The antibody Fv examined here covers a patch of the protein with UniProt accession Q58428. The patch centres on a loop running through lysine, histidine, glycine and alanine, bordered by nonpolar side chains that include a phenylalanine, a leucine and a methionine.

Target sequence: SGGKDINYIEVNYEIKKGSLFPPGFVDCNENISYNDEVVLIKDDTFLGIGRALMSGFEMKKAKHGALVNIRNVKS

Starting design: VH: QITLKESGPTLVKPTQTLTLTCSFSGFSLTTSGMGVGWIRQPPGKALEWLALIWYEDFKIHTTSLKTRLTISKDTSKNQVVLTMTNMDPVDTATYYCAREYYDWYSVSWYFDYWGQGTTVTVSS VL: ELVLTQPPSVSAAPGQKVTISCSGSSSNIELNYVSWYQQLPGTAPKLLIYDNNKRPSGIPDRFSGSKSGTSATLGITGLQTGDEADYYCGTFDSIRFGYVFGGGTELTVL

Numbering is sequential along each chain and follows no antibody scheme. Structures and binding changes alike come from a model's prediction of each interface, and none is measured. Each variant is built on and compared with the reference, the best design so far, which is initially the starting design.

## Variant 1: heavy-chain E100N/W109Y

In CDR-H3, E100 only grazes target H64, while W109 rests against it. The variant ranks worse. With no reliable placement predicted for the antibody, contacts cannot show which change is responsible.

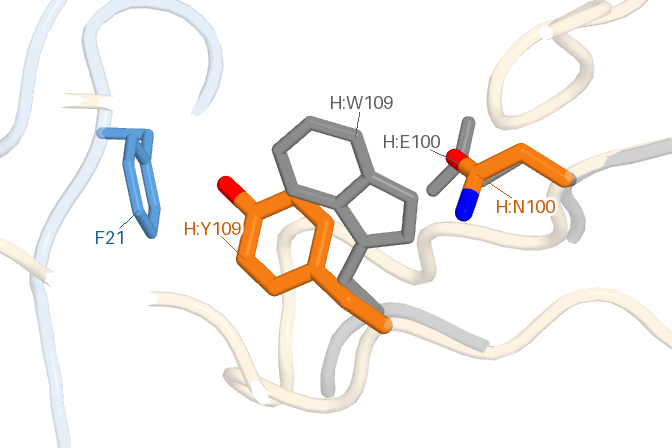
Heavy-chain E100N/W109Y near target F21, with the old binder overlaid on the new pose; close-ups show old side chains in gray, new ones in orange and target residues in blue. Throughout, dashed lines are the polar contacts of just the one model drawn; a bond that most other predictions lack is treated as absent in the text.

## Variant 2: light-chain N32L/F92Y

N32 in CDR-L1 hydrogen-bonds to the backbone of target A66, and F92 in CDR-L3 lies against target H64 and G65. Changing both is predicted to weaken binding, and the resulting pose is uncertain. Leucine's side chain cannot make that hydrogen bond, which may contribute.

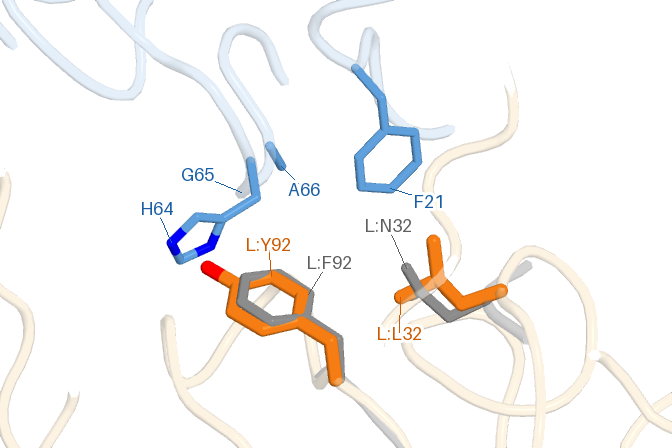
Light-chain N32L/F92Y with target F21, H64, G65 and A66, the old binder overlaid on the new pose.

## Variant 3: heavy-chain W54L, light-chain F92L

Heavy-chain W54, in CDR-H2, leans on target K63 and H64, while light-chain F92 meets target H64 and G65. The result is a predicted loss, without a dependable pose. Leucines may be poor substitutes for flat rings against this loop.

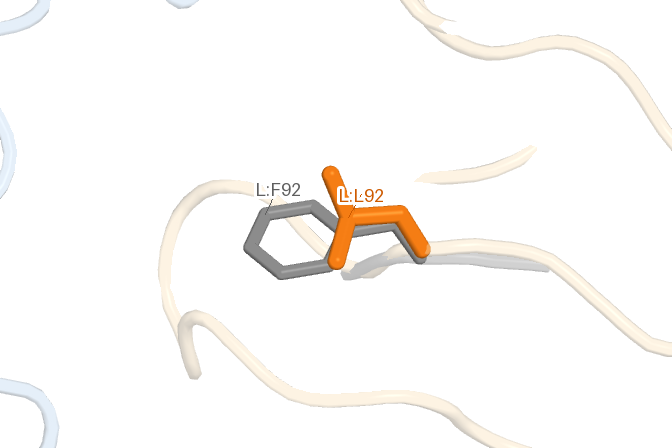
Light-chain F92L, with the old binder overlaid on the new pose and no target residue near enough to draw.

## Variant 4: heavy-chain W54D, light-chain F92W

The same two rings, which together cover target K63, H64 and G65, now become aspartate and tryptophan. This variant ranks better and becomes the reference.

Heavy-chain D54 forms a salt bridge with target K63, and light-chain W92 keeps the contact with target H64 and G65. Light-chain F97 also trades target A62 for E58. A negative charge plausibly suits the lysine, and a broad ring the exposed glycine backbone, but neither change is tested alone.

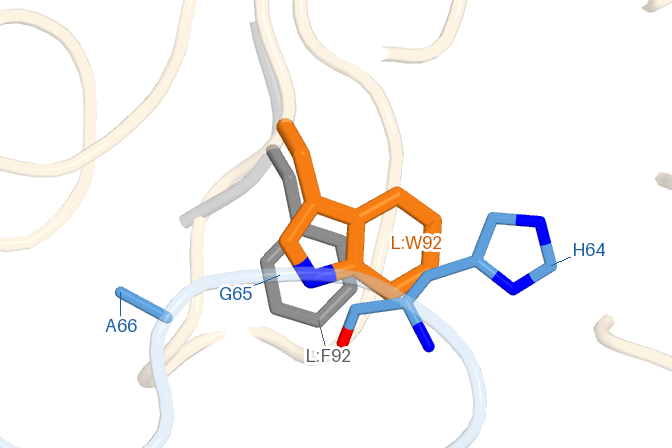
Light-chain F92W beside target H64, G65 and A66.

## Variant 5: heavy-chain D54W/F58D

D54 pairs with target K63, and its CDR-H2 neighbour F58 presses against target K63 and H64. Replacing them ranks far worse, and no trustworthy pose emerges. The loop keeps its net charge, so the placement of acid and ring probably matters.

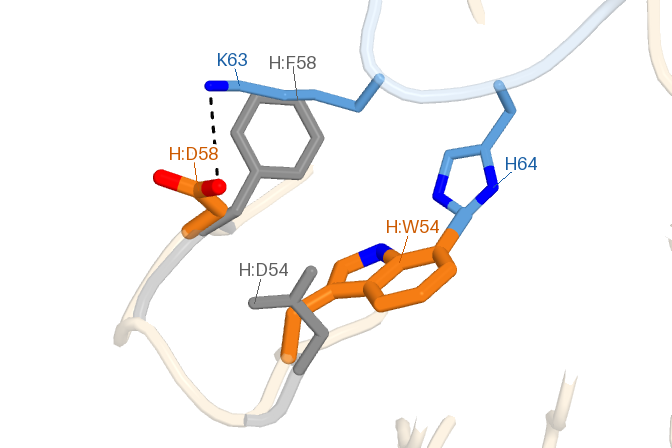
Heavy-chain D54W/F58D with target K63 and H64, the old binder superimposed on the new pose.

## Variant 6: heavy-chain D54W, light-chain W92M

Heavy-chain D54 bridges to target K63, and light-chain W92 covers target H64 and G65. The predicted loss is large. The antibody's position is unresolved, though giving up both the charge pair and the ring is a reasonable explanation.

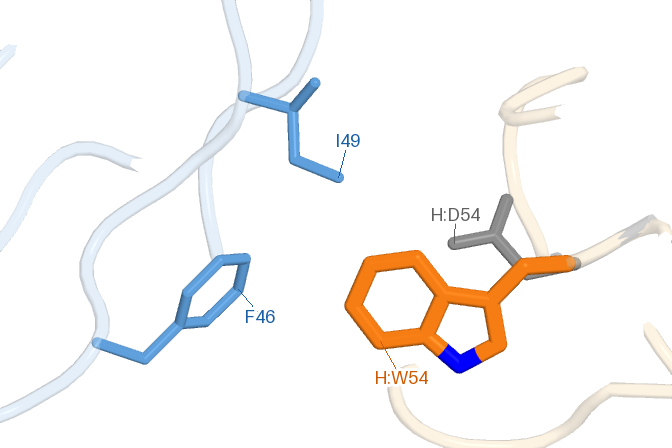
Heavy-chain D54W with target F46 and I49, the old binder superimposed on the new pose.

## Variant 7: heavy-chain D54W/Y102H

D54, the partner of target K63, changes along with Y102 of CDR-H3, which in this reference only brushes target P23 and K63. The pair is predicted to be very damaging and yields no reliable pose. Variants 5 to 7 share D54W, which casts suspicion on the lost salt bridge, although each carries a second change.

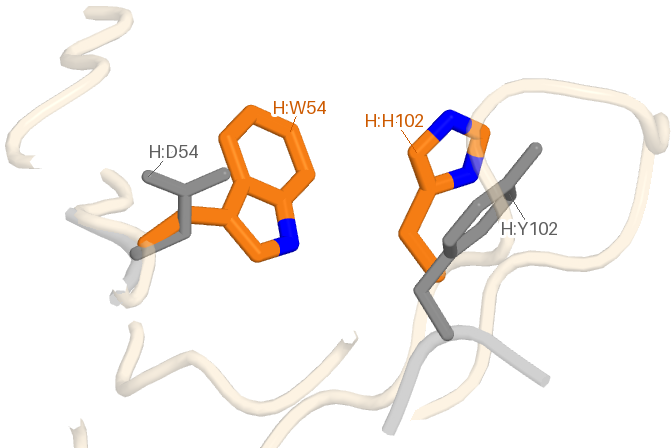
Heavy-chain D54W/Y102H, with the old binder overlaid on the new pose and no target residue within drawing range.

## Variant 8: light-chain L31N

L31 in CDR-L1 makes a backbone hydrogen bond to target S19 and touches target L53 and N69. Asparagine ranks about the same and is not carried forward.

N31 keeps those contacts and adds a hydrogen bond and packing with target S19. Heavy-chain W104 gains contact with target P22 and K63, while light-chain Y33 loses target F21 and light-chain S94 loses target L53. These shifts may simply cancel.

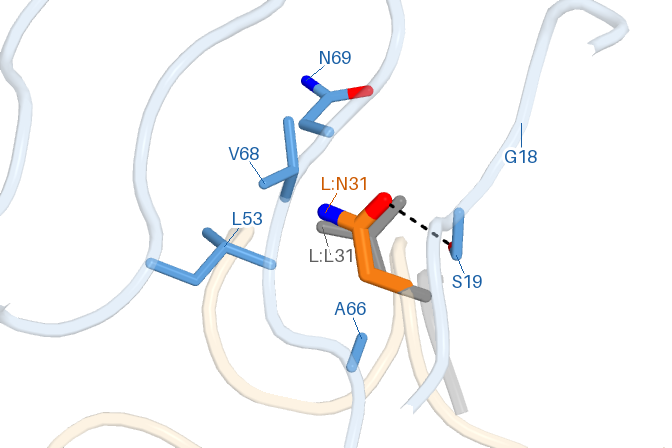
Light-chain L31N among target G18, S19, L53, A66, V68 and N69.

## Variant 9: light-chain F97H

F97 in CDR-L3 sits against target M54 and E58. Histidine is predicted to strengthen binding, and this variant becomes the reference.

H97 still touches the methionine and now hydrogen-bonds to the glutamate. Because the change is made alone, the gain belongs to it. A polar ring likely suits a spot where nonpolar and charged side chains meet.

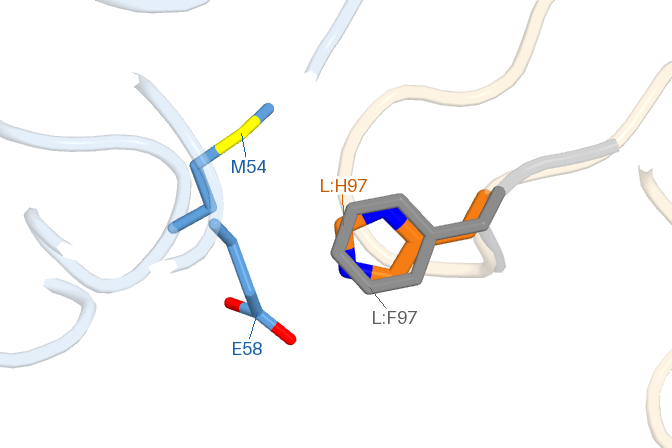
Light-chain F97H beside target M54 and E58.

## Variant 10: heavy-chain E56S, light-chain S94F/I95L

Heavy-chain E56 in CDR-H2 forms a salt bridge with target K63. In CDR-L3, S94 touches target L53 and hydrogen-bonds to the backbone of target A66, while I95 meets target Y34. The combination ranks far worse.

No pose can be trusted. Losing the charge, losing the serine hydroxyl or crowding in a phenylalanine could each contribute.

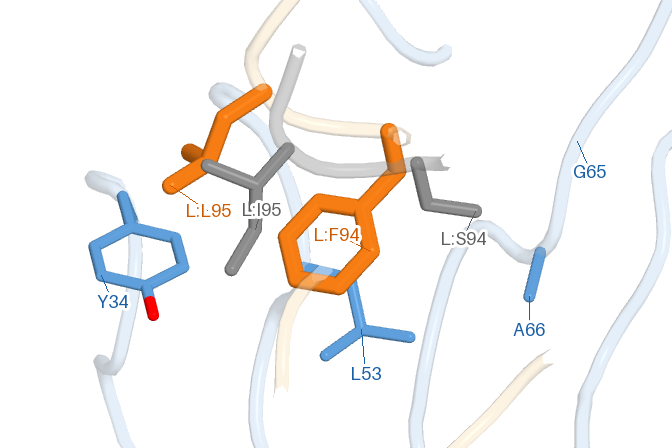
Light-chain S94F/I95L with target Y34, L53, G65 and A66.

## Variant 11: heavy-chain E56D/V107G/W109S

E56 pairs with target K63. In CDR-H3, V107 lies on target F21 and P23, and W109 on target H64. Shortening all three gives a large predicted gain and a new reference.

Each new residue only skims its predecessor's partners, and contact with target G65 passes from light-chain W92 to light-chain N32. These contacts do not explain the gain. Less bulk may let the antibody settle more comfortably around the target loop, but no single change can be credited.

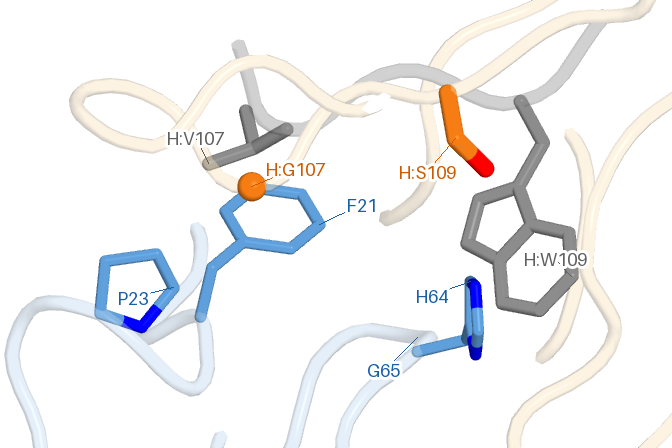
Heavy-chain V107G/W109S with target F21, P23, H64 and G65.

## Variant 12: heavy-chain Y102T, light-chain N32Y

Heavy-chain Y102 now lies against target K63 and H64 and hydrogen-bonds to the lysine's backbone. Light-chain N32 touches target G65 and bonds to the backbone of target A66. These changes are predicted to weaken binding greatly.

The pose shifts. Heavy-chain T102 finds no stable contact, while light-chain Y32 keeps a bond to the backbone of target A66 and rests on target F21 and A66. Target K63 loses its salt bridge with heavy-chain D54 and its contact with heavy-chain F58, and target H64 loses a hydrogen bond with heavy-chain E100. Heavy-chain I60 and W104 reach target H64, and W104 also meets target F21, but this apparently cannot make up for the disturbed grip on the loop.

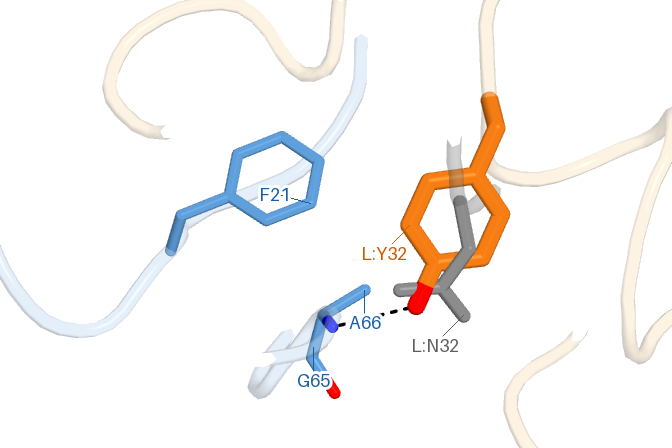
Light-chain N32Y beside target F21, G65 and A66.

## Variant 13: heavy-chain W104L, light-chain H97N

Heavy-chain W104 in CDR-H3 scarcely reaches target P23, while light-chain H97 touches target M54 and E58 and hydrogen-bonds to the latter. The pair is predicted to be tolerated, ranking about level, and the reference stays.

Heavy-chain L104 remains marginal, and light-chain N97 has no consistent contact. Heavy-chain E100 gains packing with target H64, and target G65 passes from light-chain N32 back to W92. Given variant 9, the contacts do not readily explain why the histidine can go; this reference may depend on it less.

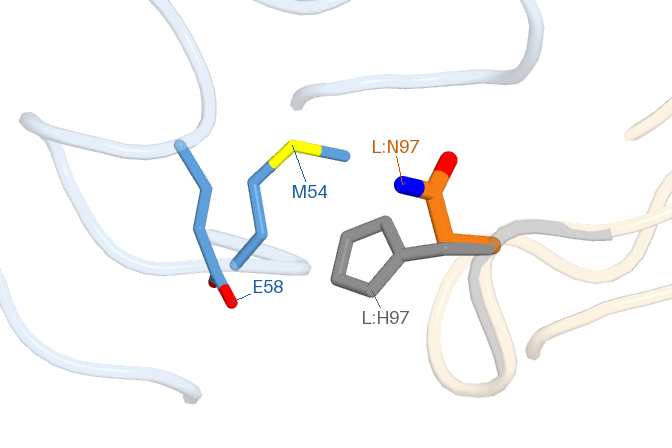
Light-chain H97N with target M54 and E58.

## Variant 14: heavy-chain G107F, light-chain N32V/S94M

Heavy-chain G107 hardly meets target F21 and P23. Light-chain N32 and S94 touch target G65 and L53 respectively, and both hydrogen-bond to the backbone of target A66. A large predicted loss follows, with no well-defined pose. Added bulk in CDR-H3 and the removal of both polar side chains are plausible causes.

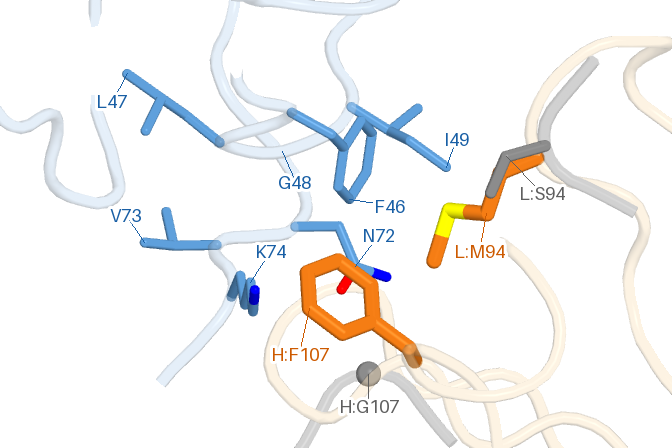
Heavy-chain G107F and light-chain S94M with target F46, L47, G48, I49, N72, V73 and K74, the old binder overlaid on the new pose.

## What the predictions favor

The best design is variant 11, which ranks far better than the start and has a confidently predicted interface. It carries heavy-chain W54D/E56D/V107G/W109S and light-chain F92W/F97H.

Final design: VH: QITLKESGPTLVKPTQTLTLTCSFSGFSLTTSGMGVGWIRQPPGKALEWLALIDYDDFKIHTTSLKTRLTISKDTSKNQVVLTMTNMDPVDTATYYCAREYYDWYSGSSYFDYWGQGTTVTVSS VL: ELVLTQPPSVSAAPGQKVTISCSGSSSNIELNYVSWYQQLPGTAPKLLIYDNNKRPSGIPDRFSGSKSGTSATLGITGLQTGDEADYYCGTWDSIRHGYVFGGGTELTVL

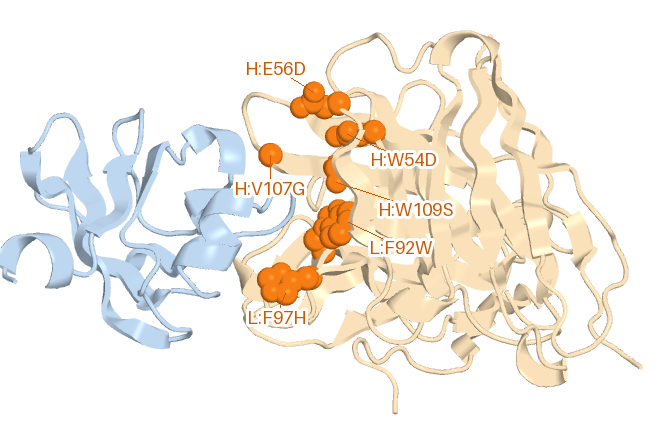
The whole final complex, with the target pale blue, the binder pale orange and side chains that differ from the start as orange spheres.

The modelled interface rests on the target loop from K63 to A66. Around its lysine and histidine, the predictions favor an acid at heavy-chain 54, aromatic rings at heavy-chain 58 and 102 and light-chain 92, and hydrogen bonding from heavy-chain E100. Small polar side chains at light-chain 32 and 94 suit the loop's backbone. At the rim, light-chain L31, Y33 and I95 supply packing, and histidine is preferred to phenylalanine at light-chain 97, beside target M54 and E58.

The predictions also favor shorter residues at heavy-chain 56, 107 and 109 as a set, and allow some latitude at light-chain 31 and heavy-chain 104. They argue against removing the acid at heavy-chain 54, stripping the rings at heavy-chain 58 and 102 or light-chain 92, and placing bulky or nonpolar side chains at light-chain 32 and 94. Most of this evidence comes from combined changes, so it supports the overall pattern more firmly than any single position.